User: The target is the transcriptional regulator MraZ from Actinomycetota: MVIAGGRWCPLPSRVETGYQDGDHVFVGVHERQLDPKGRLALPAAFRPRLEPRCYLAFGQDMCVDVLSAEAFEAEAAEVLAKVRRGEMDRNQMRALASNMVEVSIDAQGRINIEEQLRAYAGLSLNSKVVVSGAFDRVEIWEPLRFGRINTKGTVQIAGADA

The starting nanobody is: QVQLQESGGGLVQAGGSLRLSCAASGSTFSINAYGWYRQAPGKEREFVAAISSDGSTYYRDSVKGRFTISRDNAKNTVYLQMNSLKPEDTAVYYCAAAVKGGRFAAIYWGQGTQVTVSS

The two are predicted to dock like this:
């Protein structure tokens, strides 16, 4: 029996790439440039699960959320279930649906971020933005806001006694 | 549904002060954050200040130290105290409310109130 790595065992690189269809989460932080027309090139690592189109929403903490079609459908189903259970009224459902935007990803891997989403998130044309994986979604941040929020999150994970 | 009504705009001399108010009505218990935004003619709407439900405040760098956002939960009202006003602060100021629904925010905008700072 040969114990040397890679011949009869999964290579270390395959362990690092243990992707599974439909279940993958978004991780990692990328810096990108918002162009003069409000378009943003998505990181290549994120594109396969977002193509050919994805959904933009107003994120908590004043960022832009980017959802895959699958994640959007799951969230829409949960919203409908809450309405059926009386936990959310139809006006709240209508407001959520009217504030979400379907966008196509172009041949260069870019999405367009409309003005209201940019204003909400503090994103300026021709400026740097942060594109961060947040497990079940991608988030687009103004860099200084991201730094402040990311610092808070790191402290919370570490805890007071960590 | 959330409706937002701004007030307190007007004409003021440079160095002066104004206090904007934004009264929220409707399903206000679900409001997660309030914000103030502004738009000058021919320019894009820009962030000014925000206050979240936990009381955390955020400011555009150019207004930090001059503007103060605050809220009165009993009146469902958010305020923007604007001090040391400069001509570049001239804009239509919009109130916004972020309502959490599920894992997203639905955003509602007010009609805007004009602030004009003369030199």
């Amino acid at each position: 029996m040969v114990i040397a790595g890679g011949r009869w065992c999964p290579l270390p690189s395959r362990v690092e790439t243990g992707y599974q269809d439909g279940d993958h989460v978004f991780v990692g932080v990328h810096e990108r440039q918002l162009d003069p027309k409000g378009r943003l090139a998505l990181p290549a690592a994120f594109r396969p699960r977002l193509e050919p189109r994805c959904y933009l929403a107003f994120g908590q903490d004043m960022c832009v959320d980017v959802l895959s079609a699958e994640a959007f459908e799951a969230e829409a189903a949960e919203v409908l279930a809450k309405v059926r259970r009386g936990e959310m009224d139809r006006n709240q459902m209508r407001a959520l649906a009217s504030n979400m935007v379907e966008v196509s990803i172009d041949a260069q891997g870019r999405i367009n971020i409309e003005e209201q989403l940019r204003a909400y998130a503090g994103l300026s044309l021709n400026s740097k933005v942060v594109v961060s994986g947040a497990f079940d979604r991608v988030e687009i941040w103004e860099p200084l806001r991201f730094g402040r929020i990311n610092t808070k999150g790191t402290v919370q994970i570490a805890g007071a006694d960590a | 549904q959330v409706q937002l009504q701004e007030s307190g705009g007007g004409l003021v001399q440079a160095g002066g002060s104004l206090r904007l108010s934004c009264a929220a009505s409707g399903s206000t218990f679900s409001i997660n954050a309030y914000g103030w935004y502004r738009q000058a003619p021919g320019k894009e709407r820009e962030f000014v200040a925000a206050i979240s439900s936990d009381g955390s405040t955020y400011y555009r760098d150019s207004v930090k130290g001059r503007f103060t956002i605050s809220r009165d939960n009993a009146k469902n009202t958010v305020y923007l105290q604007m001090n040391s006003l400069k001509p570049e602060d001239t804009a239509v100021y919009y109130c916004a409310a972020a309502v959490k629904g599920g894992r997203f925010a639905a955003i509602y905008w007010g009609q805007g109130t004009q602030v004009t700072v003369s030199s």

Where do they meet?

Reply: The binder's CDR3 lies against the target strand bearing A57 and F58 and the helix bearing A95, L96 and N99. Its CDR2 touches target M62, and its framework meets the helix around target A119 and Y120. Numbering is sequential along each chain, not an antibody scheme. All structures and binding outcomes here are computed, with no experiment behind them.

User: What do the binder swaps Y58I and F104W do together?

Reply: They are predicted to be neutral. In CDR3, W104 keeps the phenylalanine's contacts with target A57, L67, E75 and M100 and adds a hydrogen bond to D65. In CDR2, I58 only grazes target M62, where the tyrosine rests firmly. A gain and a loss may cancel. The start remains the working design.

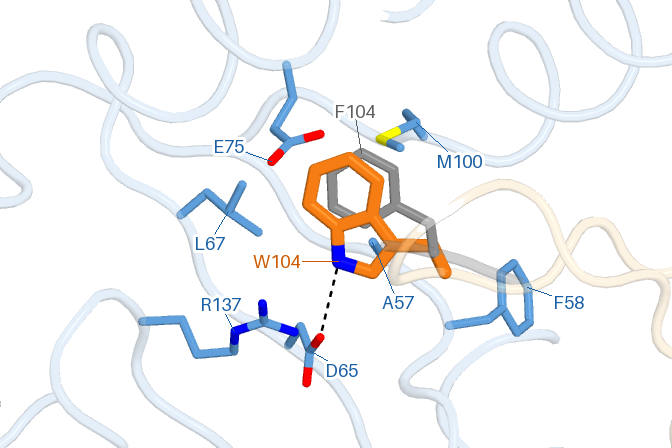
F104W among target A57, D65, L67, E75 and M100, with the old side chain gray, the new one orange and target residues blue. Here and below, any dashes link polar atoms that lie close in one sampled model; only those that persist from model to model count as bonds in the text.

User: What about A106V?

Reply: This variant is predicted to bind far better and becomes the working design. Both side chains sit against target A95 and L96, but valine's extra methyl groups probably cover that hydrophobic helix surface more fully.

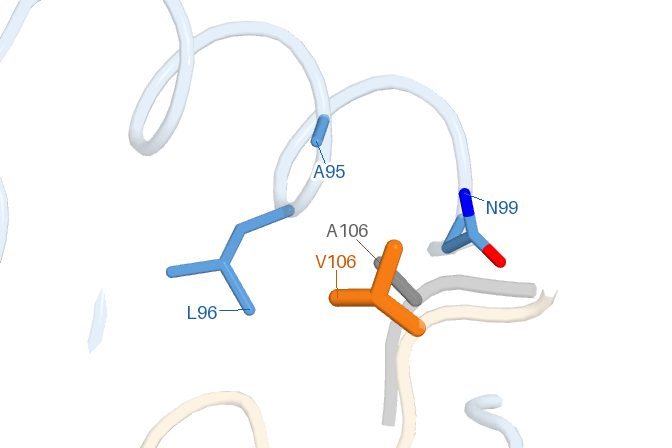
A106V beside target A95, L96 and N99.

User: And A33T with I107V?

Reply: The predicted effect is positive, and both swaps carry forward. In CDR1, T33 settles against target M62, which alanine hardly reaches. V107 keeps the isoleucine's contacts with target F58 and Y120 and its backbone hydrogen bond to N99. Either swap could be responsible.

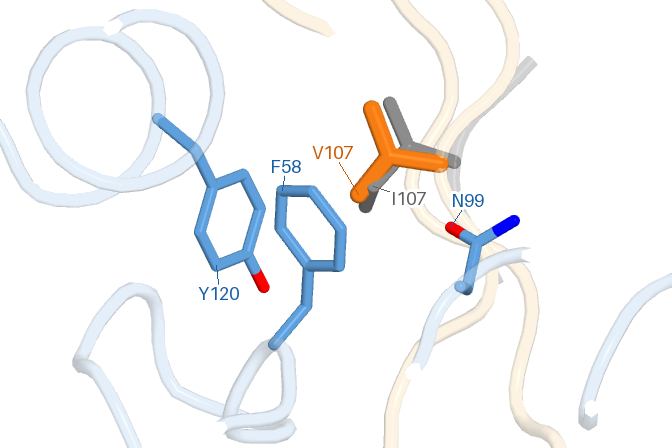
I107V beside target F58, N99 and Y120.

User: How do K100P and R103K fare?

Reply: Predicted binding is about the same, so the working design stays. Proline at 100 mostly withdraws from target Q60. K103 keeps the salt bridge to target D136, loses the one to E75 and gains a backbone hydrogen bond to R137. These CDR3 positions seem to have some latitude.

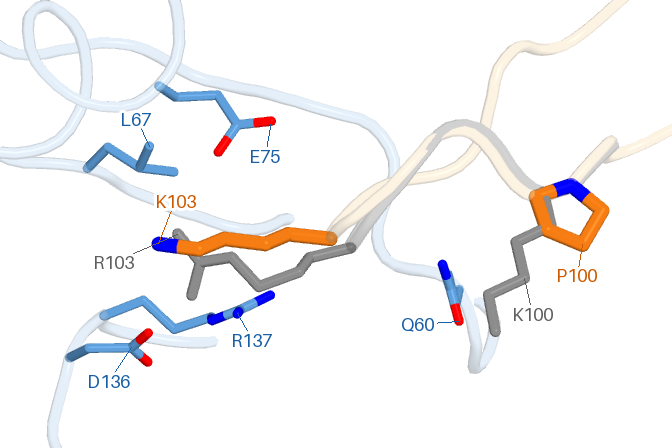
R103K and K100P near target Q60, E75, D136 and R137.

User: What happens with A98I and V107M?

Reply: The variant is predicted to bind far worse and is dropped. Binder 98 still touches target Y120, and 107 still meets F58, Y120 and N99, so their contacts don't explain the loss. Enlarging both side chains beside the same tyrosine may crowd it.

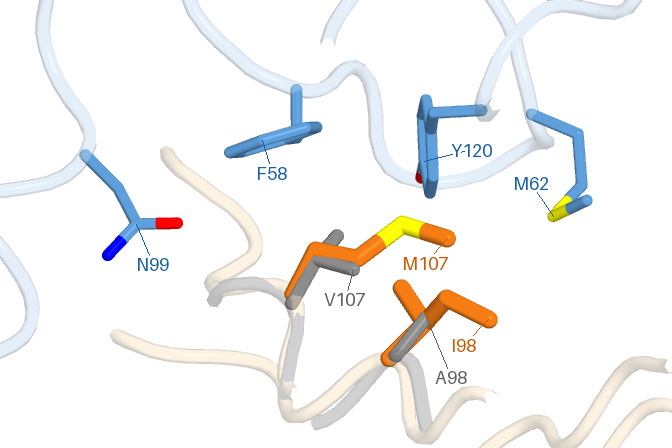
V107M and A98I near target F58, M62, N99 and Y120.

User: And A105S plus V106L?

Reply: The pair is predicted to be deleterious and is not kept. S105 retains the backbone pairing with target F58 and adds a hydrogen bond to Y120, while L106 still meets target A95 and L96. Burying a hydroxyl may cost more than its bond repays, or leucine's shape may suit the helix less well.

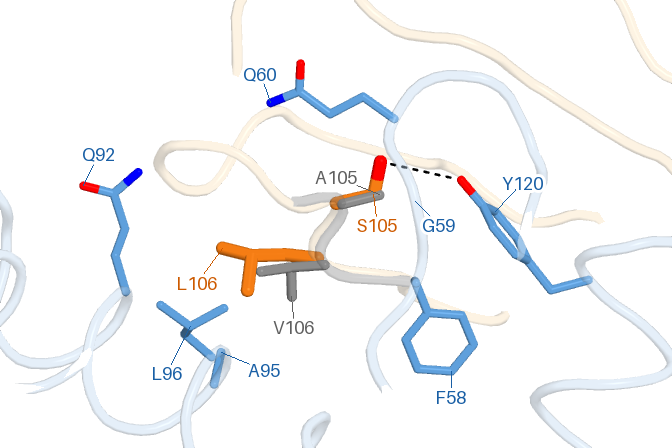
A105S and V106L near target F58, A95, L96 and Y120.

User: What about T57A and Y58A in CDR2?

Reply: The predicted effect is neutral, and the working design is unchanged. T57's backbone hydrogen bond to target R148 disappears, as do Y58's contacts with target M62 and R148. Neither alanine finds a lasting partner, which suggests those contacts contribute little.

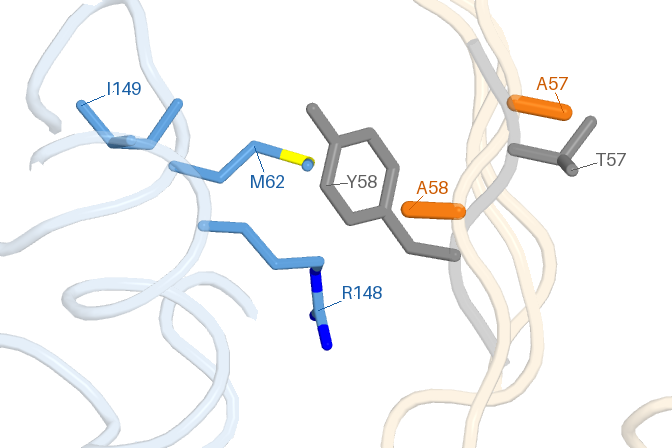
Y58A and T57A near target M62, R148 and I149.

User: How does F104W do alongside V107L?

Reply: This variant is predicted to bind worse and is set aside. W104 again hydrogen-bonds to target D65 but loses the phenylalanine's contact with L96. L107 has the same partners as valine. Since tryptophan also appears in a neutral pair, suspicion falls on leucine, though neither swap is isolated.

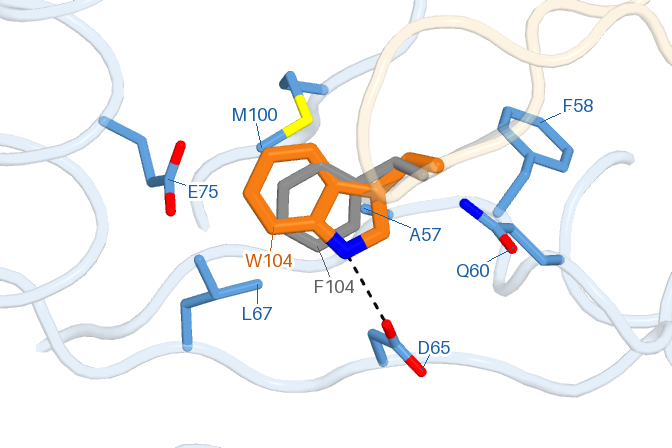
F104W among target A57, F58, D65, L67, E75 and M100.

User: And F104G alone?

Reply: Its predicted effect is negative, so F104 stays. The ring lies among target A57, D65, L67, E75, L96 and M100, whereas glycine only brushes the site. Removing the side chain probably leaves this partly hydrophobic pocket empty and loosens the loop. Neighbouring R103 also loses its salt bridge to target E75.

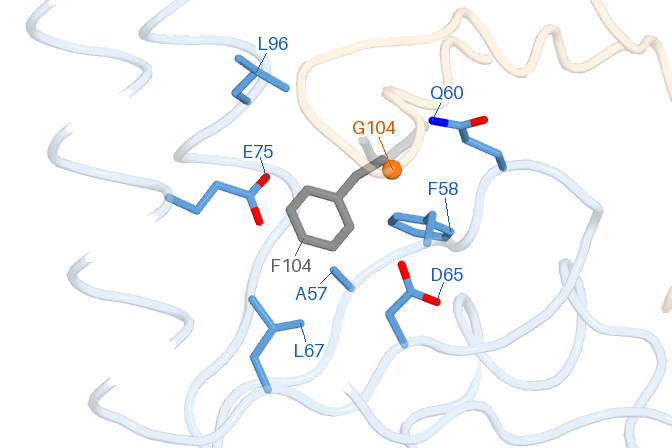
F104G among target A57, D65, L67, E75 and L96.

User: What do F104L and V106I give?

Reply: Together they are predicted to be beneficial, giving a new working design. L104 keeps the ring's partners except target L67. I106 holds target A95 and L96 and also reaches Q92, a turn away along the helix. This pair alone cannot show which swap matters.

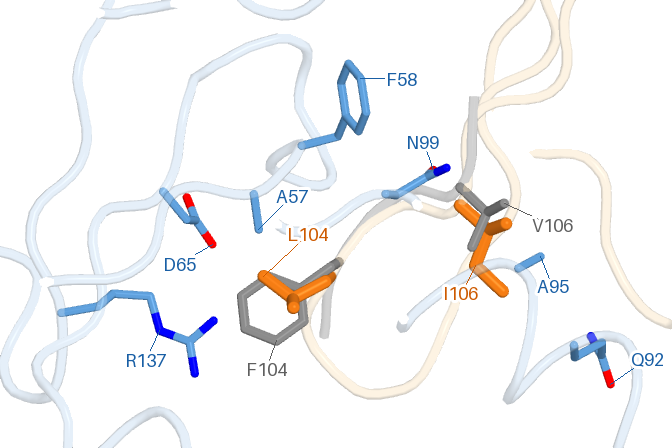
F104L and V106I near target A57, D65, Q92 and A95.

User: What if I106V is made by itself?

Reply: The variant is predicted to bind worse, so I106 is retained. Valine still touches target A95 and L96 but falls short of Q92. This isolates a benefit of isoleucine, plausibly because it extends further while keeping valine's branch near the backbone.

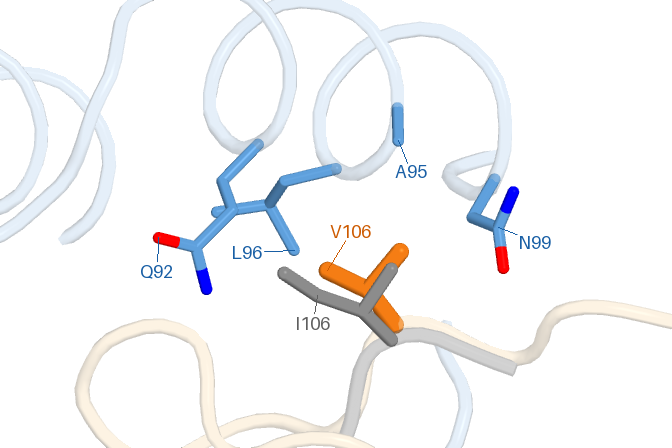
I106V beside target Q92, A95, L96 and N99.

User: How about T28D with K100E?

Reply: Predicted binding hardly moves, and neither is adopted. Position 28 in CDR1 has no stable contact either way. E100 only skims target Q60, which lysine lies against. Tolerating a charge reversal suggests that position 100 needs no positive charge.

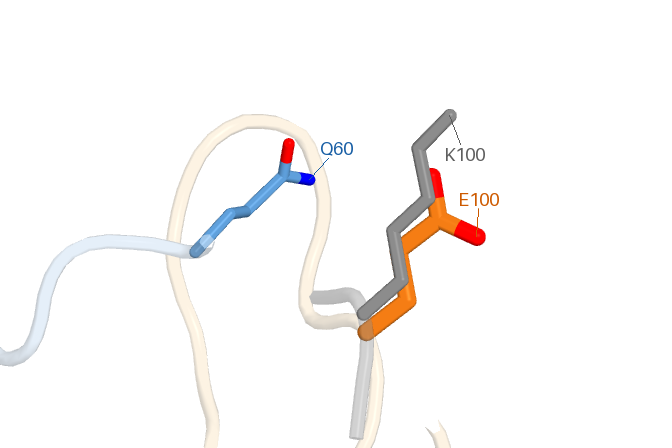
K100E beside target Q60.

User: And L104Q with V107Y?

Reply: The predicted effect is strongly negative, so the working design stands. Q104 gains a hydrogen bond to target D65 and loses contact with E75, while Y107 keeps valine's partners. An amide may be costly to bury beside target L96 and M100, or tyrosine may be too bulky against target F58 and Y120.

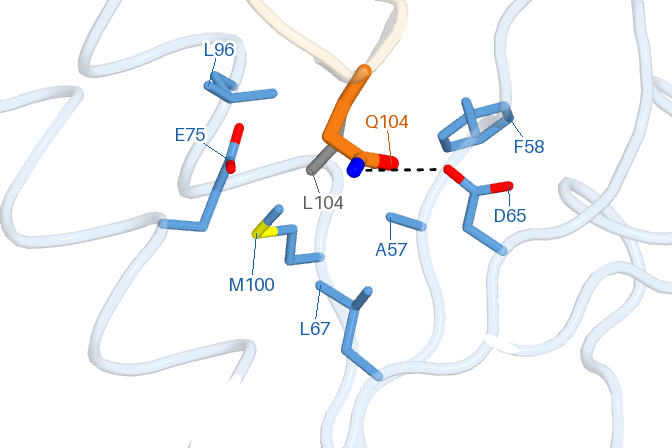
L104Q among target A57, D65, E75, L96 and M100.

User: What comes of S56R and L104F?

Reply: They are predicted to be neutral and are not carried forward. In CDR2, R56 trades serine's hydrogen bond to target K152 for glancing contact with R148 and I149. F104 regains target L67. Phenylalanine and leucine seem comparably suited to the pocket, unless the swap at 56 masks a difference.

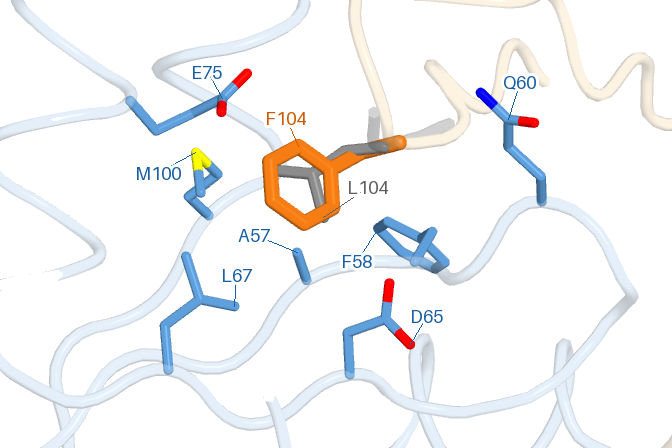
L104F among target A57, D65, L67, E75 and M100.

User: What about V107A and Y108R?

Reply: This variant is predicted to bind far worse and is discarded. A107 still meets target F58, Y120 and N99, but offers less hydrophobic surface. R108 gives up the tyrosine's contact with target A95 and finds no replacement. Either change could weaken the hold of CDR3.

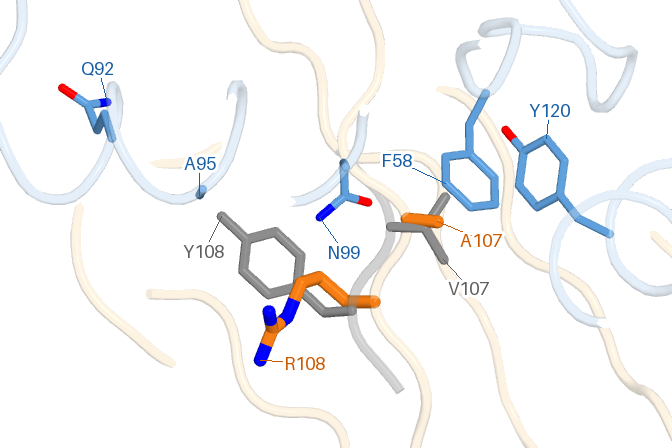
V107A and Y108R near target F58, A95, N99 and Y120.

User: And A105Y with I106Q?

Reply: The pair is predicted to be strongly deleterious, and neither swap stays. Y105 spreads over target F58, G59 and Q60, but the backbone-to-backbone hydrogen bond with F58 is gone. Q106 loses target Q92 and puts a polar group by A95 and L96. The large ring may pry the loop off the strand, though glutamine could share the blame.

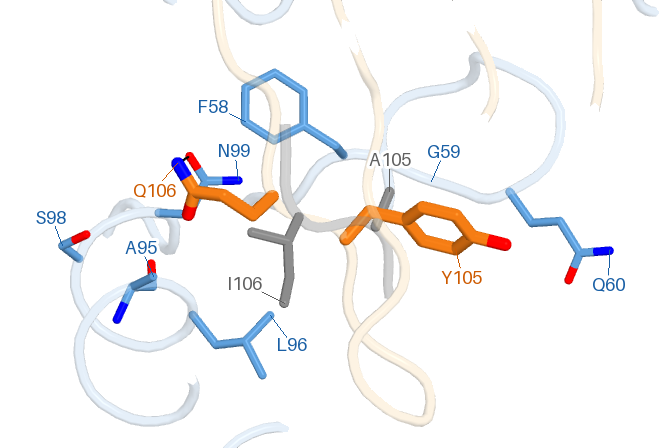
A105Y and I106Q near target F58, G59, Q60, A95 and L96.

User: What does F29L do?

Reply: Its predicted effect is neutral, leaving the working design as it is. Neither side chain at this CDR1 position makes a persistent contact with the target, which fits that result.

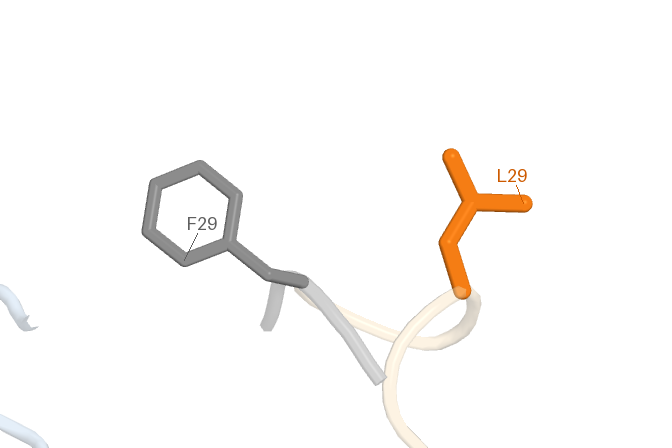
F29L, with the old binder laid onto the new pose and no target residue close enough to draw.

User: Which design is best overall?

Reply: The one carrying A33T, F104L, A106I and I107V is predicted to bind far better than the start, with a confidently modelled interface. Its sequence is: QVQLQESGGGLVQAGGSLRLSCAASGSTFSINTYGWYRQAPGKEREFVAAISSDGSTYYRDSVKGRFTISRDNAKNTVYLQMNSLKPEDTAVYYCAAAVKGGRLAIVYWGQGTQVTVSS

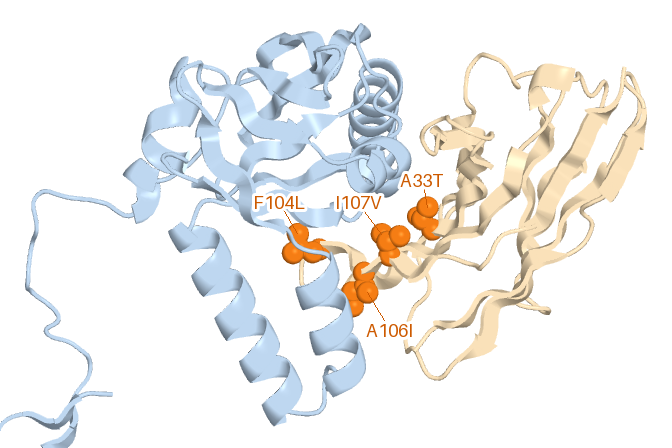
The final complex, with the target pale blue, the binder pale orange and side chains that differ from the start as orange spheres.

User: So what does this target want from a binder?

Reply: The predictions favor a closely fitted hydrophobic stretch at binder 104 to 107. The clearest preference is at 106, against target Q92, A95 and L96, where isoleucine beats valine and valine beats alanine. Position 104 favors a substantial nonpolar side chain, leucine or phenylalanine, near target A57, L96 and M100.

The evidence elsewhere in that stretch comes from paired swaps. It favors alanine at 105, whose backbone pairs with target F58, and valine at 107, against target F58 and Y120. Around this core, the best design has T33 on target M62, Y108 on target A95 and R103 salt-bridged to target D136. Framework Y37, E44, R45 and F47 also make contact but are never varied, while 28, 29, 56 to 58 and 100 appear tolerant.

The predictions argue against emptying the pocket at 104 and, less directly, against glutamine at 104 or 106, a bulky ring at 105, and either alanine or larger side chains at 107. An added hydrogen bond in this stretch is no assurance of better predicted binding, as hydrophobic fit appears to matter more.